The target is a YlxR domain-containing protein from Actinomycetes.

Target sequence: MESTARPTTSSSGTSRRTPVRTCVGCRRRDEQSALLRVVAVRGPADTDRWTVVPDERRRAHGRGAWVHPDPECVRIAIARRAFGRALRLTQAGPVDTTAVQERFEQQT

Starting antibody Fv, with heavy (H:) and light (L:) chains each numbered sequentially: VH: EVQLVESGGGLVQPGGSLRLSCAASGFTISDYEMHWVRQAPGKGLEWVGWIGIKPGFTNYADSVKGRFTISADTSKNTAYLQMNSLRAEDTAVYYCARVPEVNKYSGEQLDYFQYWGQGTLVTVSS VL: DIQMTQSPSSLSASVGDRVTITCRASQDIDDYLAWYQQKPGKAPKLLIYSASSLQSGVPSRFSGSGSGTDFTLTISSLQPEDFATYYCQQEESVPFTFGQGTKVEIK

Computed backbone of the complex, before any changes:
Amino acid sequence: MESTARPTTSSSGTSRRTPVRTCVGCRRRDEQSALLRVVAVRGPADTDRWTVVPDERRRAHGRGAWVHPDPECVRIAIARRAFGRALRLTQAGPVDTTAVQERFEQQT
Amino acid sequence: EVQLVESGGGLVQPGGSLRLSCAASGFTISDYEMHWVRQAPGKGLEWVGWIGIKPGFTNYADSVKGRFTISADTSKNTAYLQMNSLRAEDTAVYYCARVPEVNKYSGEQLDYFQYWGQGTLVTVSS
Amino acid sequence: DIQMTQSPSSLSASVGDRVTITCRASQDIDDYLAWYQQKPGKAPKLLIYSASSLQSGVPSRFSGSGSGTDFTLTISSLQPEDFATYYCQQEESVPFTFGQGTKVEIK
């Protein structure tokens, strides 16, 4: 929304439903297509631990959280522990964000 | 007891600079995200920006981005707002504010302002 | 940006009245909403967080409700110290925006 102007070549009859989500890192809203969806899965045989994984193809069922596919936004989301709140993870125990963090560590 | 005390406000000409301080007591500021919120005379509240001190990140409202910088000195338990290229519309009372403690289970940070300082007035006028 | 619209902008009421202030968000903010009270010359004071949770030390005559886009602050029996300006604030996304304020005046 900010400085990324929407292309003016969009057809007039198709603009009614562009989902907008908040990046849990920078907390700015953006079109869903610009964001990586992540979901929570439970650890093996233990309900006290959640693992947050990328959902690149947006096929996973359940509640998702959204983050820019950008190392800084991912770093901020992890530092603020924002995935747990966005995914409504209210159970005790740590939230493992390693899979999301490693997804972006190879960008240098 | 949690206390926040802003200082450094005053009269400044357009284009000038000013640094505000937010001295914290009763808690260690590096454990919290610190925010700045301003209120123009007779107007409502406007969020200015924040700093996450330990992880080392900042974020700013578009109206001040590129002109204002938030920083902290943990040895003095003090946050700062450096304001450059000041404009008349920056005239306001400036508050620093602290968010609640993080959730013990998830470590989740919430973004409502539990404690506020008394504010310091910045007037930008020729 | 998420715009927060309060209604009414001002009202006049008597001690003992039930006062209702509404806040509408331009986008869904779940329950990420706080209410503040501000008296002239003073900093804002937190009343309600997470839409309906009462901050410690705030009188029980204050209550909040709502989720999504429509929220309400209620003062069940207005007291002399409640004449102030009230603000809602969304905490869902930056910039964290406030409503324009509702001034509650003595009638």
């Amino acid at each position: 929304m900010e400085s990324t102007a929407r292309p003016t070549t969009s057809s007039s009859g198709t603009s009614r439903r562009t989902p907008v989500r908040t990046c849990v890192g920078c907390r700015r809203r953006d079109e869903q297509s610009a964001l990586l969806r992540v979901v929570a899965v439970r650890g093996p045989a233990d309900t006290d631990r959640w693992t947050v994984v990328p959902d690149e193809r947006r096929r996973a069922h359940g509640r998702g959280a959204w983050v820019h596919p950008d190392p800084e936004c991912v770093r901020i989301a992890i530092a603020r522990r924002a995935f747990g709140r966005a995914l409504r993870l209210t159970q005790a125990g740590p939230v493992d964000t390693t899979a999301v963090q490693e997804r972006f560590e190879q960008q240098t | 007891e949690v206390q926040l005390v802003e200082s450094g406000g005053g009269l400044v000409q357009p284009g000038g600079s000013l640094r505000l301080s937010c001295a914290a007591s009763g808690f260690t500021i590096s454990d919290y995200e610190m925010h700045w919120v301003r209120q123009a005379p007779g107007k409502g509240l406007e969020w200015v920006g924040w700093i996450g001190i330990k992880p080392g990140f900042t974020n700013y409202a578009d109206s001040v981005k590129g002109r204002f910088t938030i920083s902290a000195d943990t040895s003095k338990n003090t946050a700062y707002l450096q304001m450059n290229s000041l404009r008349a519309e920056d005239t306001a009372v400036y508050y620093c504010a602290r968010v609640p403690e993080v959730n013990k289970y998830s470590g989740e940070q919430l973004d409502y302002f539990q404690y506020w300082g008394q504010g310091t007035l910045v007037t930008v006028s020729s | 940006d998420i715009q927060m619209t309060q209604s009414p902008s001002s009202l006049s009421a008597s001690v003992g009245d039930r006062v209702t202030i509404t806040c509408r968000a331009s986008q869904d903010i779940d329950d990420y909403l706080a209410w503040y009270q501000q008296k002239p010359g003073k900093a804002p004071k937190l009343l309600i967080y997470s839409a309906s949770s009462l901050q410690s030390g705030v009188p029980s005559r204050f209550s909040g409700s709502g989720s999504g886009t429509d929220f309400t602050l209620t003062i069940s029996s207005l007291q002399p110290e409640d004449f102030a300006t009230y603000y809602c604030q969304q905490e869902e996304s930056v910039p964290f925006t406030f409503g324009q304020g509702t001034k509650v005046e003595i009638k």

All structures and effects on binding described here come from computation, not experiment.

The first variant is H:p.Tyr105Met/L:p.Asp31Tyr. H:Tyr105 in CDR-H3 grazes the target's Gln91, Ala92 and Gly93 (target residues carry no prefix), while L:Asp31 in CDR-L1 grazes Arg88. Predicted binding is weaker. No reliable pose emerges, and such marginal contacts do not explain the loss.

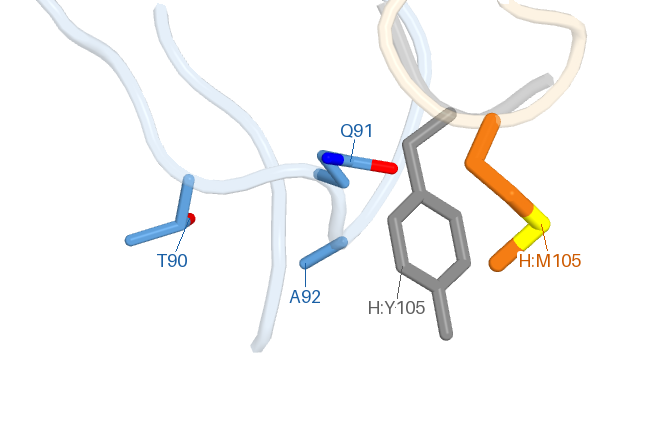
H:p.Tyr105Met near Thr90, Gln91 and Ala92, with the old side chain gray, the new one orange and target residues blue. Here and below, any dashes link polar atoms that lie close in one sampled model; a bond that most other predictions lack is treated as absent in the text.

In H:p.Trp50Gln/L:p.Ser93Leu, the CDR-H2 tryptophan being replaced lies against Arg27 and Arg80, and the CDR-L3 serine skims Thr22, Arg27 and Arg29. The pair is predicted to weaken binding. Its placement is uncertain; lost nonpolar surface at H:50 or crowding at L:93 could be responsible.

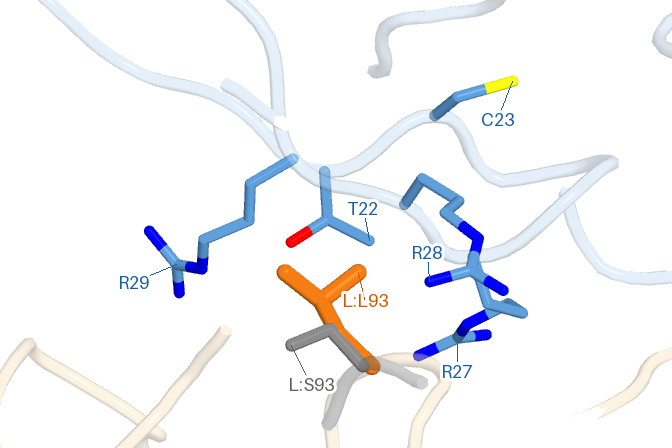
L:p.Ser93Leu near Thr22, Arg27 and Arg29, with the variant overlaid on the earlier pose.

L:p.Asp28Ser/L:p.Asp30Gly removes two CDR-L1 acids. L:Asp28 makes a backbone hydrogen bond to Arg29, and L:Asp30 a salt bridge to Arg88. Predicted binding is weaker, with no dependable pose. Giving up negative charge beside an arginine-rich surface is a plausible cause.

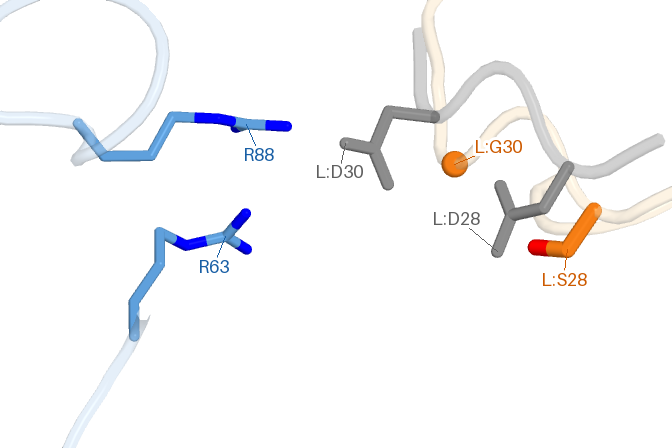
L:p.Asp28Ser/L:p.Asp30Gly with Arg63 and Arg88.

H:p.Phe57Ser replaces a CDR-H2 ring that rests on the target's helical Ile76 and Arg80. This edit is predicted to weaken binding. The complex cannot be modelled confidently, but with the loop's other residues as they stand, the ring may supply needed nonpolar contact.

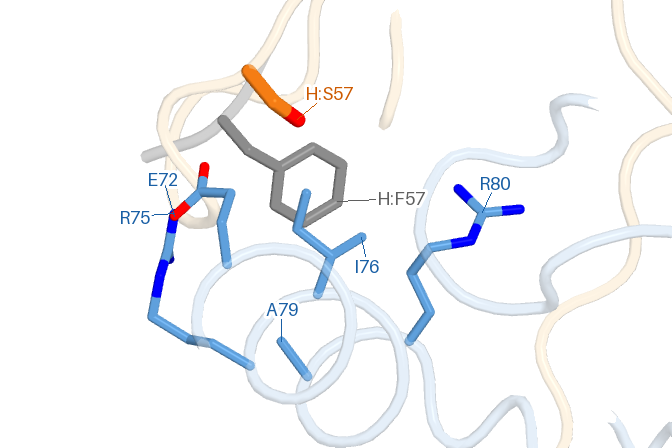
H:p.Phe57Ser beside Glu72, Ile76 and Arg80.

H:p.Glu108Asp/H:p.Leu110Asp/H:p.Asp111Ser alters CDR-H3, where H:Glu108 and H:Leu110 lean on Arg85, H:Glu108 also pairs with its charge, and H:Asp111 forms a salt bridge with Arg80. Predicted binding is weaker, and the pose is unresolved. The loop's net charge is unchanged, suggesting that charge placement and packing both matter.

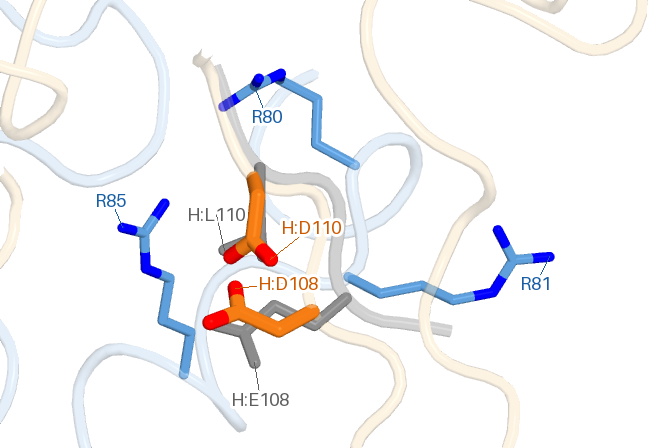
H:p.Glu108Asp/H:p.Leu110Asp near Arg80, Arg81 and Arg85, with the variant overlaid on the earlier pose.

H:p.Gly52Leu/H:p.Pro55Leu changes CDR-H2. H:Gly52 has no persistent target contact, while H:Pro55 touches Ala79 and hydrogen-bonds to Arg75 through the backbone. Predicted binding is stronger, making this the best design so far. H:Leu52 meets Ile76, H:Leu55 covers Arg75, Ile76 and Ala79, and H:Phe57 now reaches Glu72. The leucines probably bury the helix's nonpolar face more fully, although their shares cannot be separated.

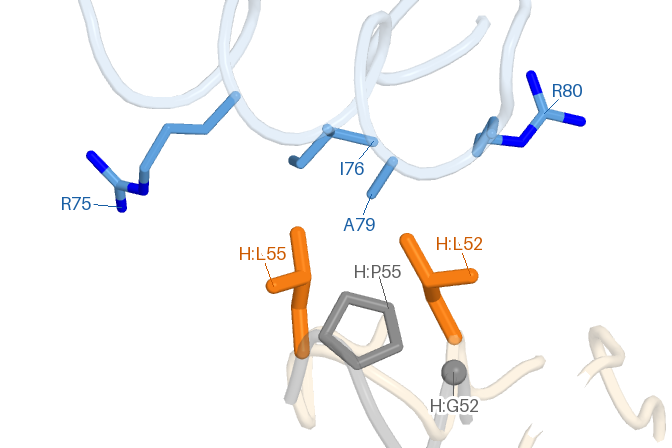
H:p.Gly52Leu/H:p.Pro55Leu with Arg75, Ile76, Ala79 and Arg80.

On that background, L:p.Ser93Tyr replaces a serine now resting against Arg29. Predicted binding is much weaker. No trustworthy pose results; the ring may be too large for this spot beside the target's strand residues.

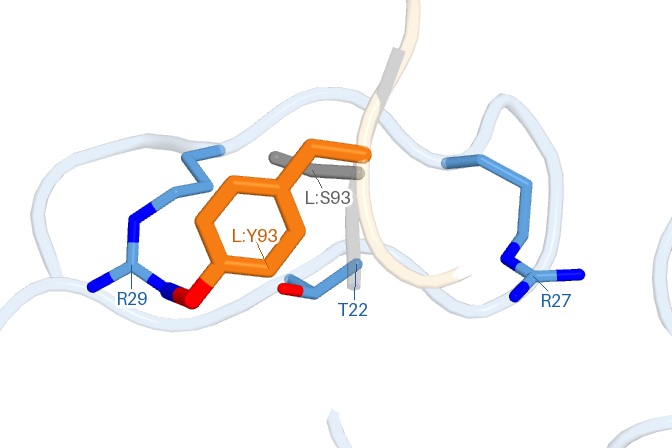
L:p.Ser93Tyr beside Thr22, Arg27 and Arg29.

The next variant is H:p.Phe57Ser/H:p.Val102Ile/L:p.Tyr32His. H:Phe57 contacts Glu72 and Ile76, H:Val102 in CDR-H3 touches Arg81, and L:Tyr32 in CDR-L1 hydrogen-bonds to Arg88. Together the edits are predicted to strengthen binding, and all three enter the best design so far. H:Ser57 hydrogen-bonds to Glu72 while still touching Ile76, H:Ile102 stays on Arg81, and L:His32 lies against Arg85 and hydrogen-bonds to it. Serine at H:57, unfavorable earlier, may be acceptable now that leucines cover Ile76, or the other edits may offset its cost.

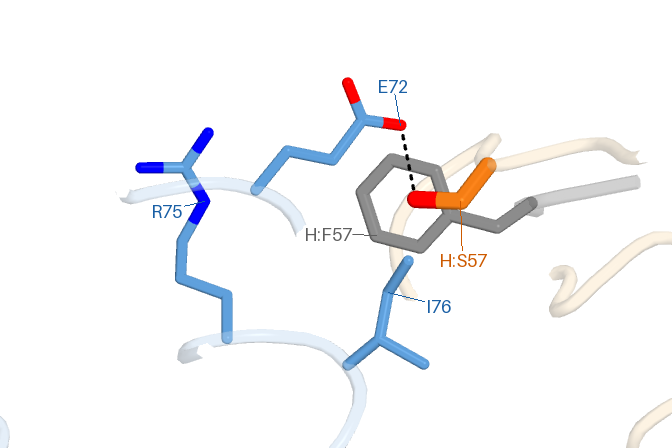
H:p.Phe57Ser beside Glu72, Arg75 and Ile76.

H:p.Leu55Asn/H:p.Tyr105His exchanges the leucine covering Arg75, Ile76 and Ala79, along with the tyrosine at the edge of Gln91 to Gly93. The combination is predicted to weaken binding greatly. H:Asn55 touches Arg75 and makes a backbone hydrogen bond to it, but leaves Ile76 and Ala79. H:His105 only brushes Thr90 and Ala92, and L:Gln27 settles against Arg29. Uncovering the nonpolar patch probably contributes, though both edits may cost something.

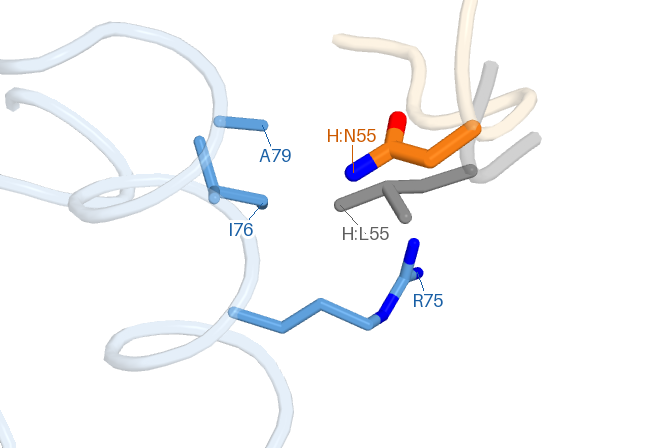
H:p.Leu55Asn with Arg75, Ile76 and Ala79.

H:p.Leu55Glu changes the same helix-covering leucine alone. Predicted binding is weaker. H:Glu55 touches Ile76 and Ala79 but forms no salt bridge with Arg75, and the H:Ser57 bond to Glu72 disappears, although H:Trp50 gains contact with Arg80. An unpaired carboxylate likely suits this nonpolar patch poorly.

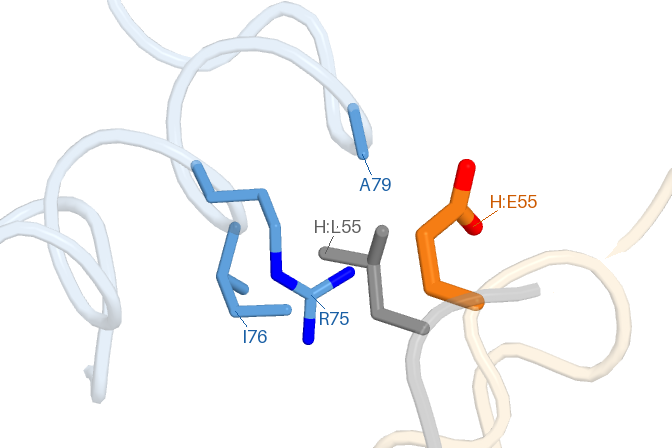
H:p.Leu55Glu with Arg75, Ile76 and Ala79.

H:p.Glu33Thr/H:p.Asp111Glu alters acids in CDR-H1 and CDR-H3 that each form salt bridges with Arg27 and Arg80. Predicted binding is far weaker. H:Thr33 scarcely reaches Arg80, H:Glu111 pairs with Arg80 alone, and L:His32 loses its bond to Arg85. New packing on Arg80 and a salt bridge from L:Asp31 to Arg88 do not compensate. Leaving Arg27 without these acidic partners is the likely cost.

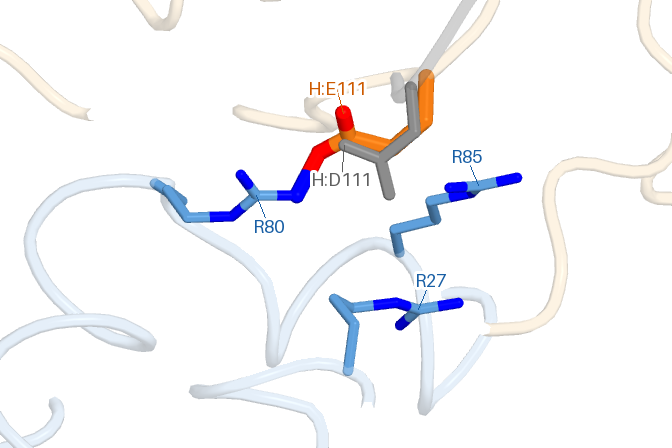
H:p.Glu33Thr's companion edit, H:p.Asp111Glu, with Arg27, Arg80 and Arg85.

In H:p.Trp50Leu/H:p.Tyr105Lys/H:p.Gly107Asp, the original tryptophan lies against Cys26, Arg27 and Ile76, the tyrosine skims Gln91 to Gly93, and the CDR-H3 glycine grazes Arg80 and Arg81. Predicted binding is essentially unchanged, and the edits are not kept. H:Leu50 hardly reaches Arg27 and H:Lys105 remains peripheral, whereas H:Asp107 meets Arg81 in a salt bridge. That gain may balance the lost packing.

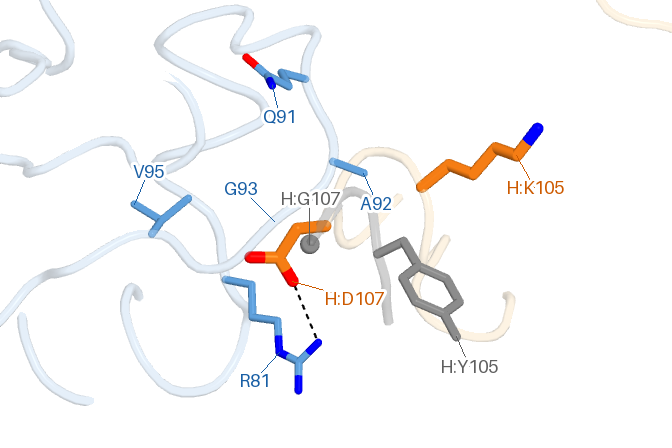
H:p.Tyr105Lys/H:p.Gly107Asp near Arg81, Gln91, Ala92 and Gly93.

H:p.Tyr105Leu changes only the tyrosine that skims Gln91 to Gly93. The edit is predicted to weaken binding. H:Leu105 makes only glancing contact with Arg81 and Gly93, so the contacts offer little explanation.

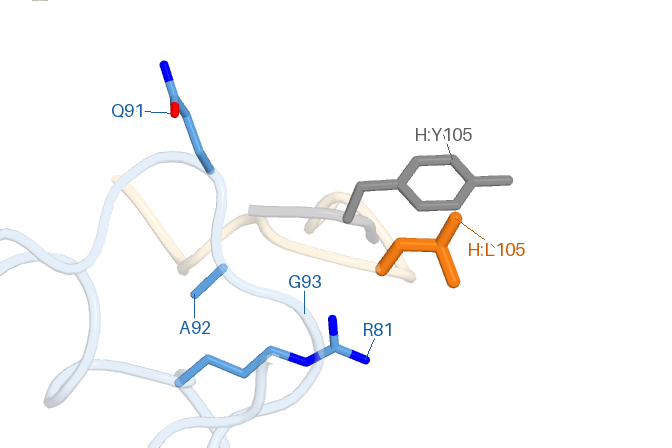
H:p.Tyr105Leu near Arg81, Gln91, Ala92 and Gly93.

H:p.Ser106Asp/L:p.Ser93Asp replaces a CDR-H3 serine that brushes Gln91 and the CDR-L3 serine against Arg29. Predicted binding is much weaker. H:Asp106 finds no lasting partner. L:Asp93 touches Thr22 and Arg29, gaining a hydrogen bond and a salt bridge respectively, but L:Glu92 loses its bond to Thr22. The adjacent acids may compete, though the contacts do not clearly account for so large a loss.

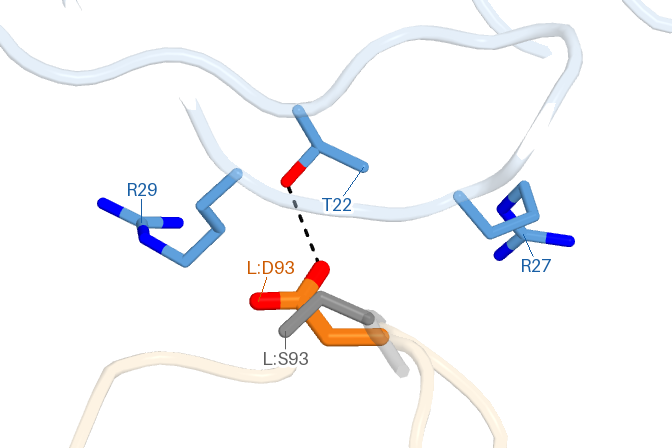
L:p.Ser93Asp beside Thr22, Arg27 and Arg29.

H:p.Ser57Tyr/H:p.Gly107Leu enlarges the serine that bonds to Glu72 and touches Ile76, and the glycine near Arg80 and Arg81. Predicted binding stays about level, so the best design so far stands. H:Tyr57 rests on Glu72 and Ile76 without the hydrogen bond, and H:Leu107 merely skims Gly84, Arg85 and Leu89. H:Leu52 gains Arg80, while H:Glu108 packing on Arg85, H:Gln109 packing on Arg80 and the L:His32 bond to Arg85 are lost. Gains and losses may cancel.

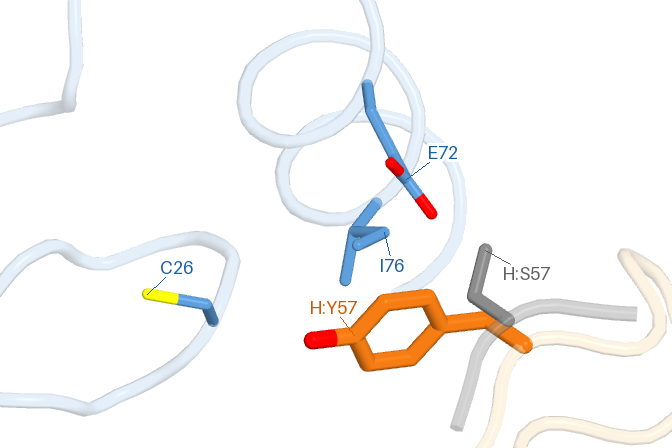
H:p.Ser57Tyr with Cys26, Glu72 and Ile76.

H:p.Gly107Tyr changes only the glycine that grazes Arg80 and Arg81. It is predicted to strengthen binding and is retained. H:Tyr107 lies against Arg88 and Leu89, H:Leu52 gains Arg80, and backbone hydrogen bonds link H:Glu108 to Arg85 and L:Asp28 to Arg29. The contacts lost in the preceding variant are lost here too, but the ring probably outweighs them by covering a target loop that leucine barely reached.

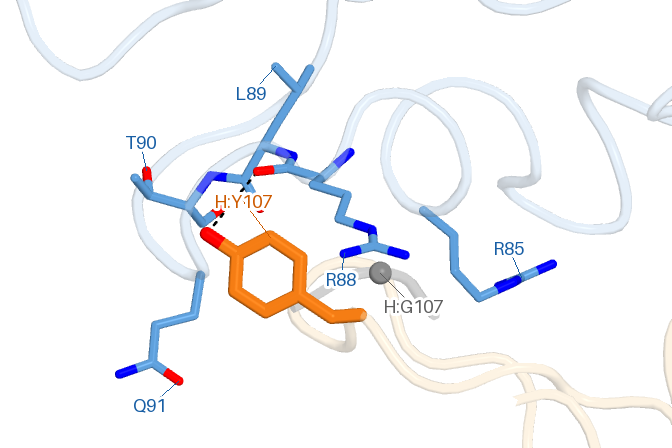
H:p.Gly107Tyr near Arg85, Arg88 and Leu89, with the old binder overlaid on the new pose.

This variant is the best overall, carrying H:p.Gly52Leu/H:p.Pro55Leu/H:p.Phe57Ser/H:p.Val102Ile/H:p.Gly107Tyr/L:p.Tyr32His. Its predicted binding is far stronger than that of the starting design, and its interface is modelled with confidence.

Final sequence: VH: EVQLVESGGGLVQPGGSLRLSCAASGFTISDYEMHWVRQAPGKGLEWVGWILIKLGSTNYADSVKGRFTISADTSKNTAYLQMNSLRAEDTAVYYCARVPEINKYSYEQLDYFQYWGQGTLVTVSS VL: DIQMTQSPSSLSASVGDRVTITCRASQDIDDHLAWYQQKPGKAPKLLIYSASSLQSGVPSRFSGSGSGTDFTLTISSLQPEDFATYYCQQEESVPFTFGQGTKVEIK

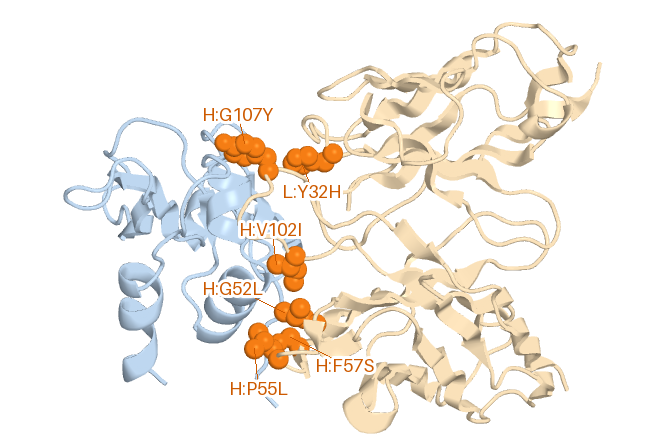
The final complex, with the target pale blue, the binder pale orange and side chains that differ from the start as orange spheres.

The predictions favor a binder that meets this target's arginines with precisely placed acids and covers its nonpolar patches. Glu at H:33 and Asp at H:111 pair with Arg27 and Arg80, Asp at L:30 with Arg88, and Glu at L:92 with Arg29. Leucines at H:52 and H:55 suit the helix around Ile76 and Ala79, and an aromatic ring at H:107 suits Arg88 and Leu89. H:Trp50 and L:Val94 rest on Arg27, H:Ile102 on Arg80 and Arg81, and H:Leu110 on Arg85. Serine at H:57 can bond to Glu72, but is supported only in combination with other edits.

The predictions argue against polar or charged side chains at H:55, residues larger than serine at L:93, and disturbing the established salt bridges, though several of these inferences rest on combined edits. They also favor keeping H:Tyr105 despite its modest contact. Extra negative charge brings no dependable predicted gain, even against so basic a surface.